Nanobody variants against bovine interleukin-2

The target is interleukin-2 from Bos taurus.

Target sequence: APTSSSTGNTMKEVKSLLLDLQLLLEKVKNPENLKLSRMHTFDFYVPKVNATELKHLKCLLEELKLLEEVLNLAPSKNLNPREIKDSMDNIKRIVLELQGSETRFTCEYDDATVNAVEFLNKWITFCQSIYSTMT

Starting nanobody, numbered sequentially rather than by an antibody scheme: QGQLVESGGGLVQPGGSLRLSCADAGSISSTYYMAWYRQAPGKERELVARIHKKGGINYADFVKGRFTISRDNAKSTLYLQMNSLKPEDTAMYYCARFDFEDNEWYSYWGQGTRVTVSA

All structures and binding changes here are computed predictions, not measurements.

Step 1. Problem: Is the E104S variant predicted to be a stronger or weaker binder than the starting design? Solution: Neither, it is about on par. The binder's CDR3 trades an acid for a small polar side chain, but neither version can be placed reliably on the target. The starting design remains the current lead.

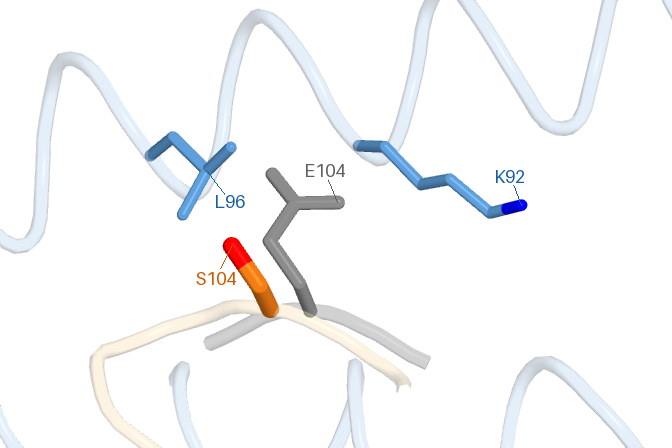
Binder mutation E104S, with the old side chain in gray, the new one in orange, and target K92 and L96 in blue. The close-ups each come from a single predicted structure, whose polar contacts are dashed; the text counts only contacts that most of the models share.

Step 2. Problem: Would the binder be expected to bind better or worse after Y32R+E104I? Solution: Worse, apparently. CDR1 gains a positive charge and CDR3 loses a negative one. With no dependable pose, contacts cannot explain the decline, and the pair is dropped.

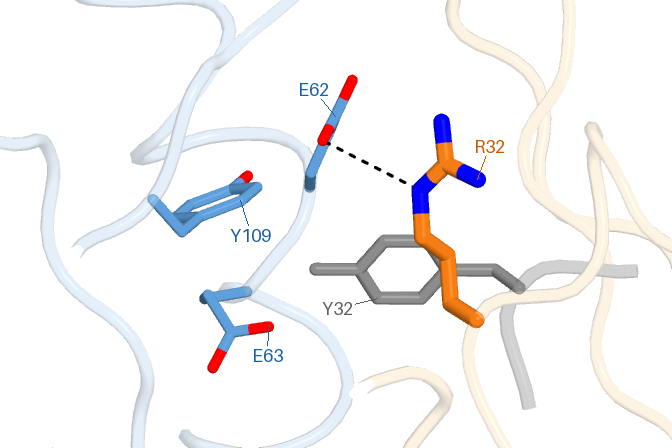
Binder mutation Y32R with target E62, E63 and Y109.

Step 3. Problem: How would modelled binding shift if the binder took on Y59S+N103Y? Solution: It would probably not shift. An aromatic ring leaves CDR2 and another enters CDR3, while the binder's placement stays uncertain. Neither mutation is kept.

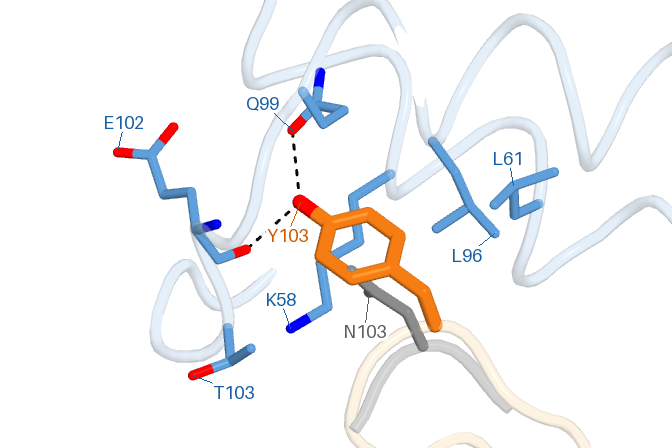
Binder mutation N103Y with target residues including L61, L96 and Q99.

Step 4. Problem: Is the predicted effect of Y32R alone on affinity positive, negative, or null? Solution: Null, so the current lead stands. The pose is still unresolved, but the result suggests that the loss in step 2 comes from E104I or from the combination.

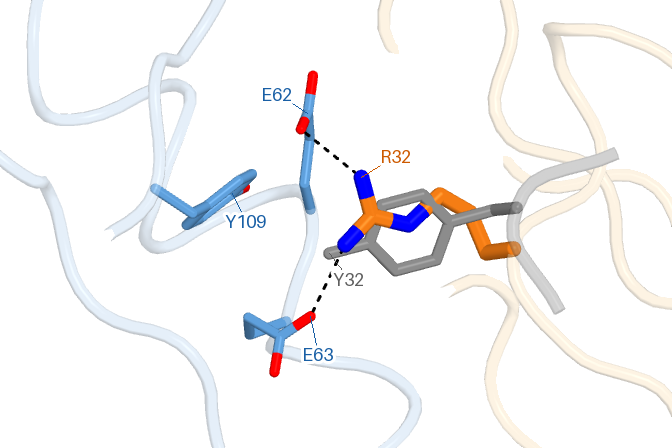
Binder mutation Y32R beside target E62, E63 and Y109.

Step 5. Problem: With K54R+N58D, is the binder predicted to become less sticky toward the target? Solution: Yes, less sticky. CDR2 swaps one basic residue for another and gains an acid. No trustworthy contacts show which matters, and both are discarded.

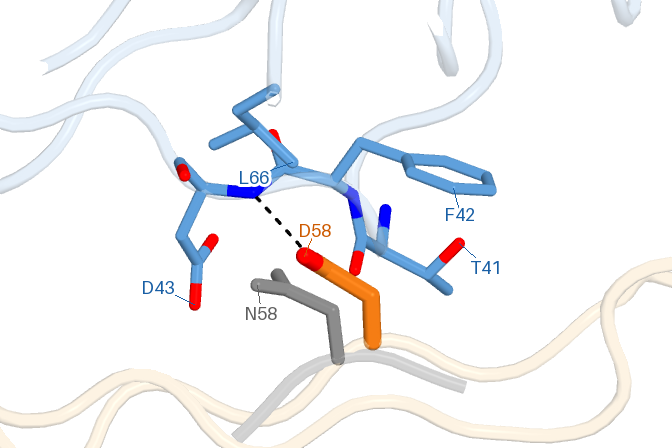
Binder mutation N58D with target T41, F42, D43 and L66.

Step 6. Problem: Is the K54F variant computed to bind more strongly or more weakly than the current lead? Solution: More weakly, so it is set aside. A rigid ring replaces a flexible, charged side chain in CDR2, but without a settled pose the cause stays open.

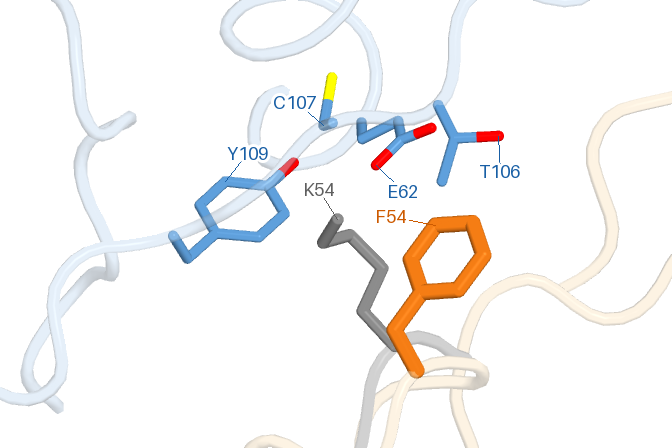
Binder mutation K54F, with the old binder laid onto the new pose, and target E62, T106, C107 and Y109.

Step 7. Problem: Should we expect better or worse binding after R50W? Solution: Far better. The binder now has a well-defined pose, with W50 of CDR2 resting against target K65, L66 and E69. A hydrophobic side chain plausibly suits this helical patch, which offers a leucine and the carbon stems of its charged neighbours. The R50W variant becomes the current lead.

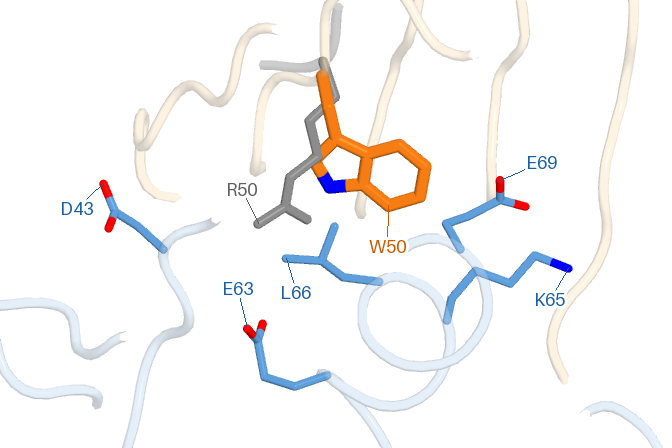
Binder mutation R50W with target residues including K65, L66 and E69.

Step 8. Problem: How would predicted binding shift with W50M? Solution: It would probably hold steady. Methionine still touches target L66 and E69, though not K65. Binder Y33 loses its hydrogen bond to the target's E62 backbone, while binder A60 meets target L73 and binder N103 bonds to the backbone of target G100 and S101. Hydrophobic character seems to matter more at position 50 than the ring itself. The current lead keeps W50.

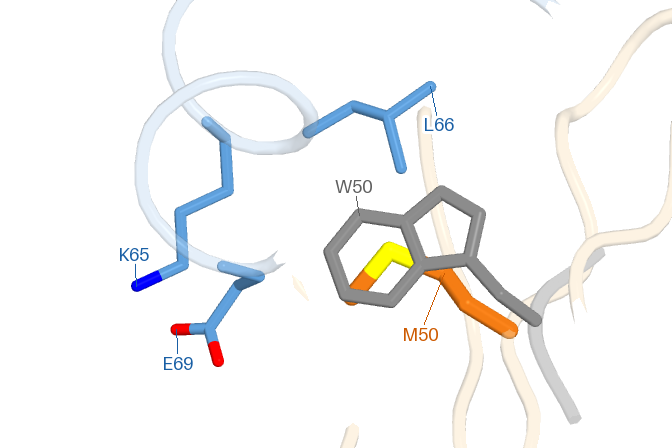
Binder mutation W50M with target K65, L66 and E69.

Step 9. Problem: Is the computed effect of G55W on affinity positive, negative, or null? Solution: Strongly negative. Binder G55 only grazes target Y45, yet with tryptophan there the binder has no reliable placement. The CDR2 loop may need glycine's small size or backbone freedom. G55 stays.

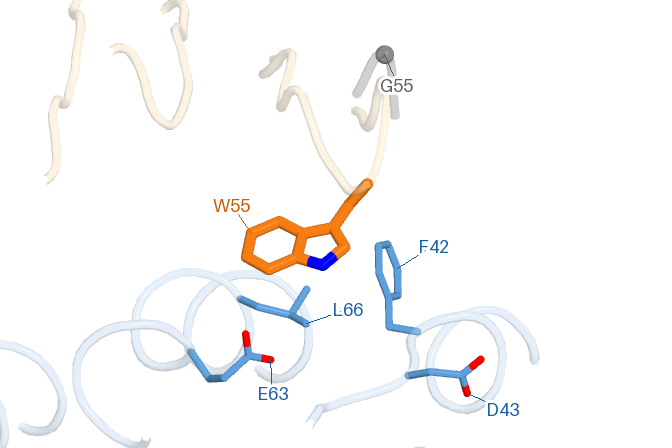
Binder mutation G55W, with the old binder laid onto the new pose, and target F42, D43, E63 and L66.

Step 10. Problem: Does W50R+F98S make the modelled binder less sticky? Solution: Yes, less sticky. Binder R50 forms a salt bridge with target E69 in place of tryptophan's packing. In CDR3, F98 leans on target K65, whereas S98 makes no lasting contact. The pose shifts: binder Y32 engages target E62 and E63, but binder Y33, Y37 and N58 lose contacts with target E62, E69 and D43, respectively. Lost packing may outweigh the new charge pair, though the mutations cannot be judged separately. Neither is kept.

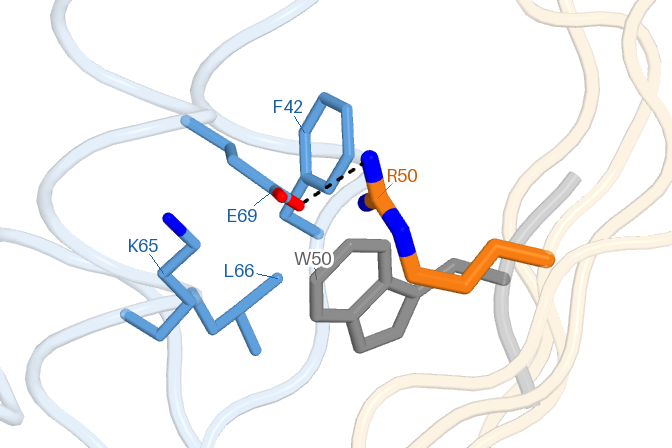
Binder mutation W50R with target F42, K65, L66 and E69.

Step 11. Problem: Is the K54L+F98R variant predicted to be stronger or weaker than the current lead? Solution: Stronger. Binder L54 gives up lysine's salt bridge to target D111, still lies against target Y45 and Y109, and adds a backbone hydrogen bond to Y45. Binder R98 trades packing against target K65 for a salt bridge with E69. As the pose moves, binder Y32 gains hydrogen bonds to target E63 and Y109, while binder Y33 and Y37 lose contacts with target E62 and E69, respectively. Leucine may suit the tyrosine rings and arginine the acid, but the credit cannot be divided. Both mutations carry forward.

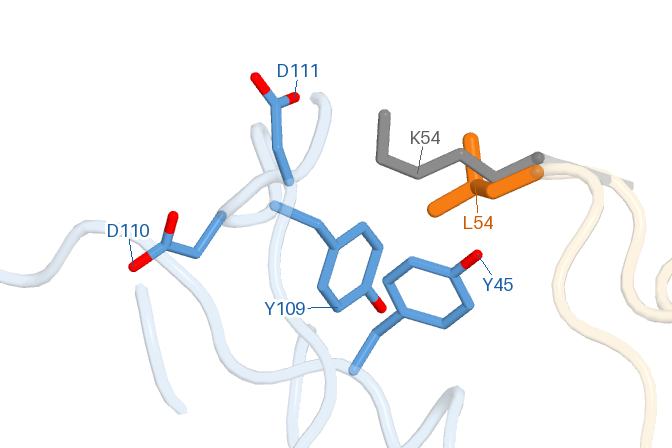
Binder mutation K54L with target Y45, Y109, D110 and D111.

Step 12. Problem: Would modelled binding be better or worse after G55M+G56W? Solution: Far worse, apparently. In the current lead, G55 brushes target Y45 and the G56 backbone hydrogen-bonds to it. With both enlarged, no clear pose remains. As in step 9, this stretch of CDR2 seems to tolerate bulk poorly, and the pair is rejected.

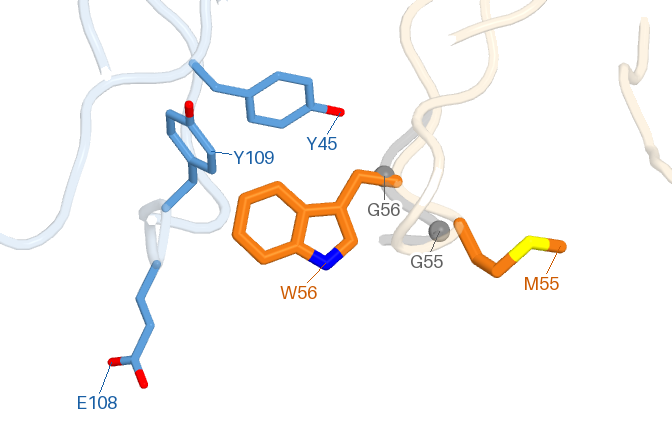
Binder mutations G55M+G56W, with the old binder laid onto the new pose, and target Y45, E108 and Y109.

Step 13. Problem: How would computed binding shift if the binder took on G56S? Solution: It would probably strengthen slightly. Serine preserves the backbone hydrogen bond to target Y45 and also nestles against that residue, perhaps because it is small enough to add contact without crowding. Elsewhere, binder N103 gains a hydrogen bond to target Q99. G56S joins the current lead.

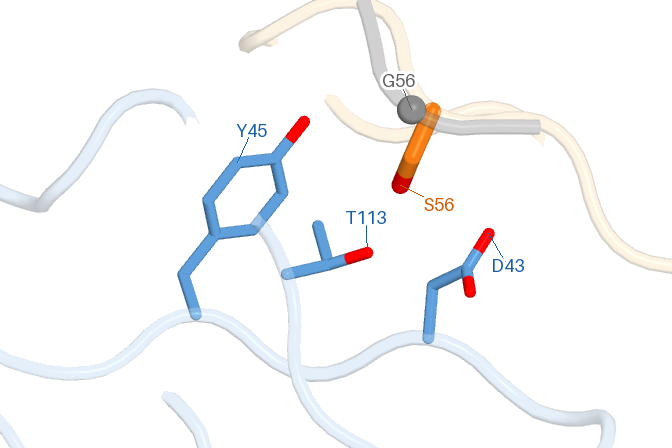
Binder mutation G56S with target D43, Y45 and T113.

Step 14. Problem: Is the expected effect of M34E+Y59F on affinity positive, negative, or null? Solution: Positive. Binder position 34 in CDR1 has no persistent target contact before or after, and position 59 in CDR2 only skims target F42 either way. The contacts do not explain the gain. Both mutations are retained.

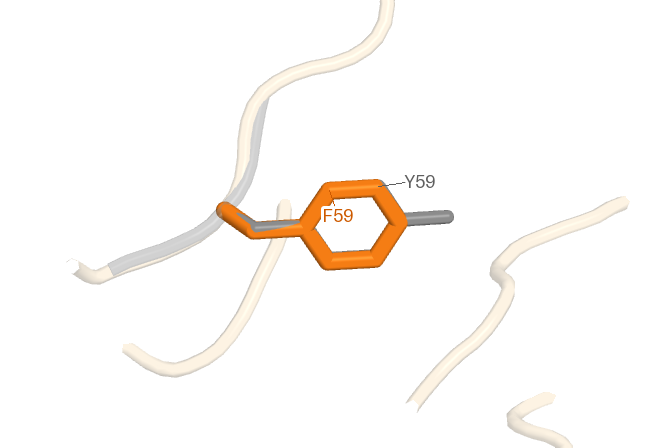
Binder mutation Y59F, with no target residue close enough to draw.

Step 15. Problem: With S56W+F59M, is the binder predicted to become less sticky? Solution: Yes, far less sticky. Binder S56 sits against target D43 and Y45, with its backbone bonded to Y45, while binder F59 only lightly meets target F42. The variant has no credible pose. Crowding by W56 would fit step 12 too, although that mutation is not isolated in either step. The current lead is unchanged.

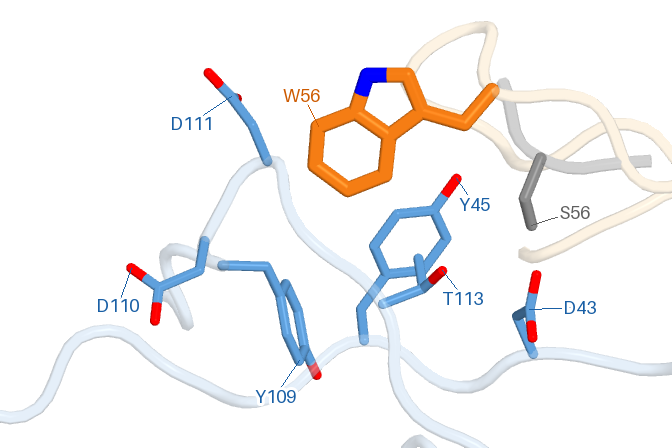
Binder mutation S56W with target residues including D43, Y45 and Y109.

Step 16. Problem: Is the Y32I+Y33L variant expected to be a stronger or weaker binder than the current lead? Solution: Weaker. Binder Y32 presses against target E62 and E63 and hydrogen-bonds to E63 and Y109, whereas I32 scarcely reaches the acids. Binder L33 keeps contact with target L66 but loses tyrosine's packing against K65 and its hydrogen bond to E69. New packing by binder L47, W50 and H52 apparently cannot replace the tyrosines' reach and hydroxyl groups. The pair is dropped.

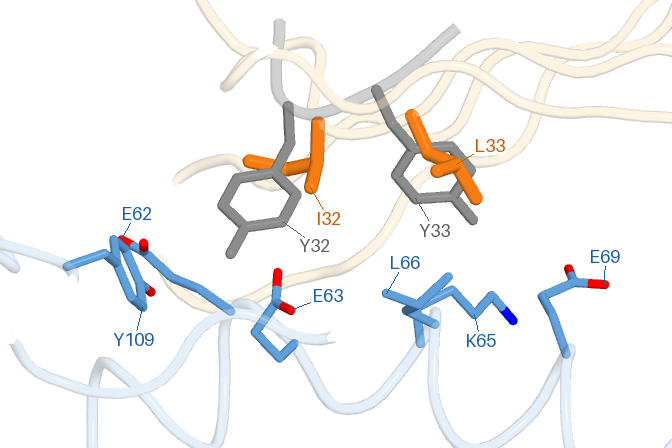
Binder mutations Y32I+Y33L with target E62, E63, K65, L66, E69 and Y109.

The best design overall comes from step 14. It carries M34E+R50W+K54L+G56S+Y59F+F98R and is predicted to bind far better than the start, with a confidently modelled interface.

Final sequence: QGQLVESGGGLVQPGGSLRLSCADAGSISSTYYEAWYRQAPGKERELVAWIHKLGSINFADFVKGRFTISRDNAKSTLYLQMNSLKPEDTAMYYCARRDFEDNEWYSYWGQGTRVTVSA

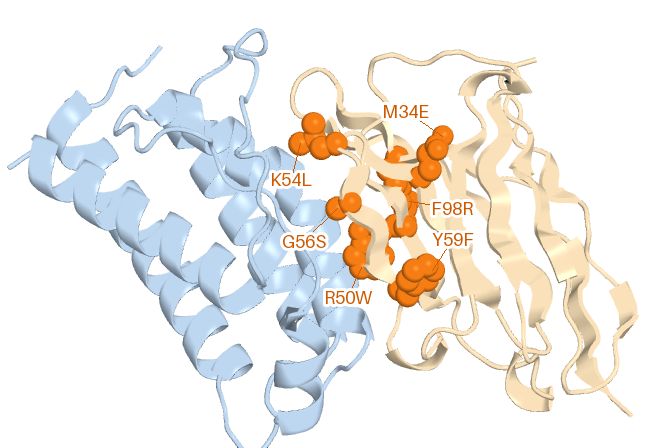
The final complex, with the target in pale blue, the binder in pale orange, and side chains that differ from the start as orange spheres.

The predictions favor, most clearly, a hydrophobic side chain at binder position 50. Tryptophan there ends up against target F42, L66 and V70, and methionine does about as well where tried. Around it, they favor polar partners for the target's helical acids: binder Y32 and H52 for target E63, and binder Y33, Y37 and R98 for target E69. In CDR3, aromatic F100 and W105 cover target L61, E62 and K65, while binder N103 and E104 pair with target Q99 and K92.

Beside target Y45, the predictions favor leucine at binder position 54 (tested only together with R98), glycine at 55, and a small residue at 56, with serine slightly ahead of glycine. They argue against arginine at 50, bulky side chains at 55 and 56, and replacing both CDR1 tyrosines with aliphatic residues.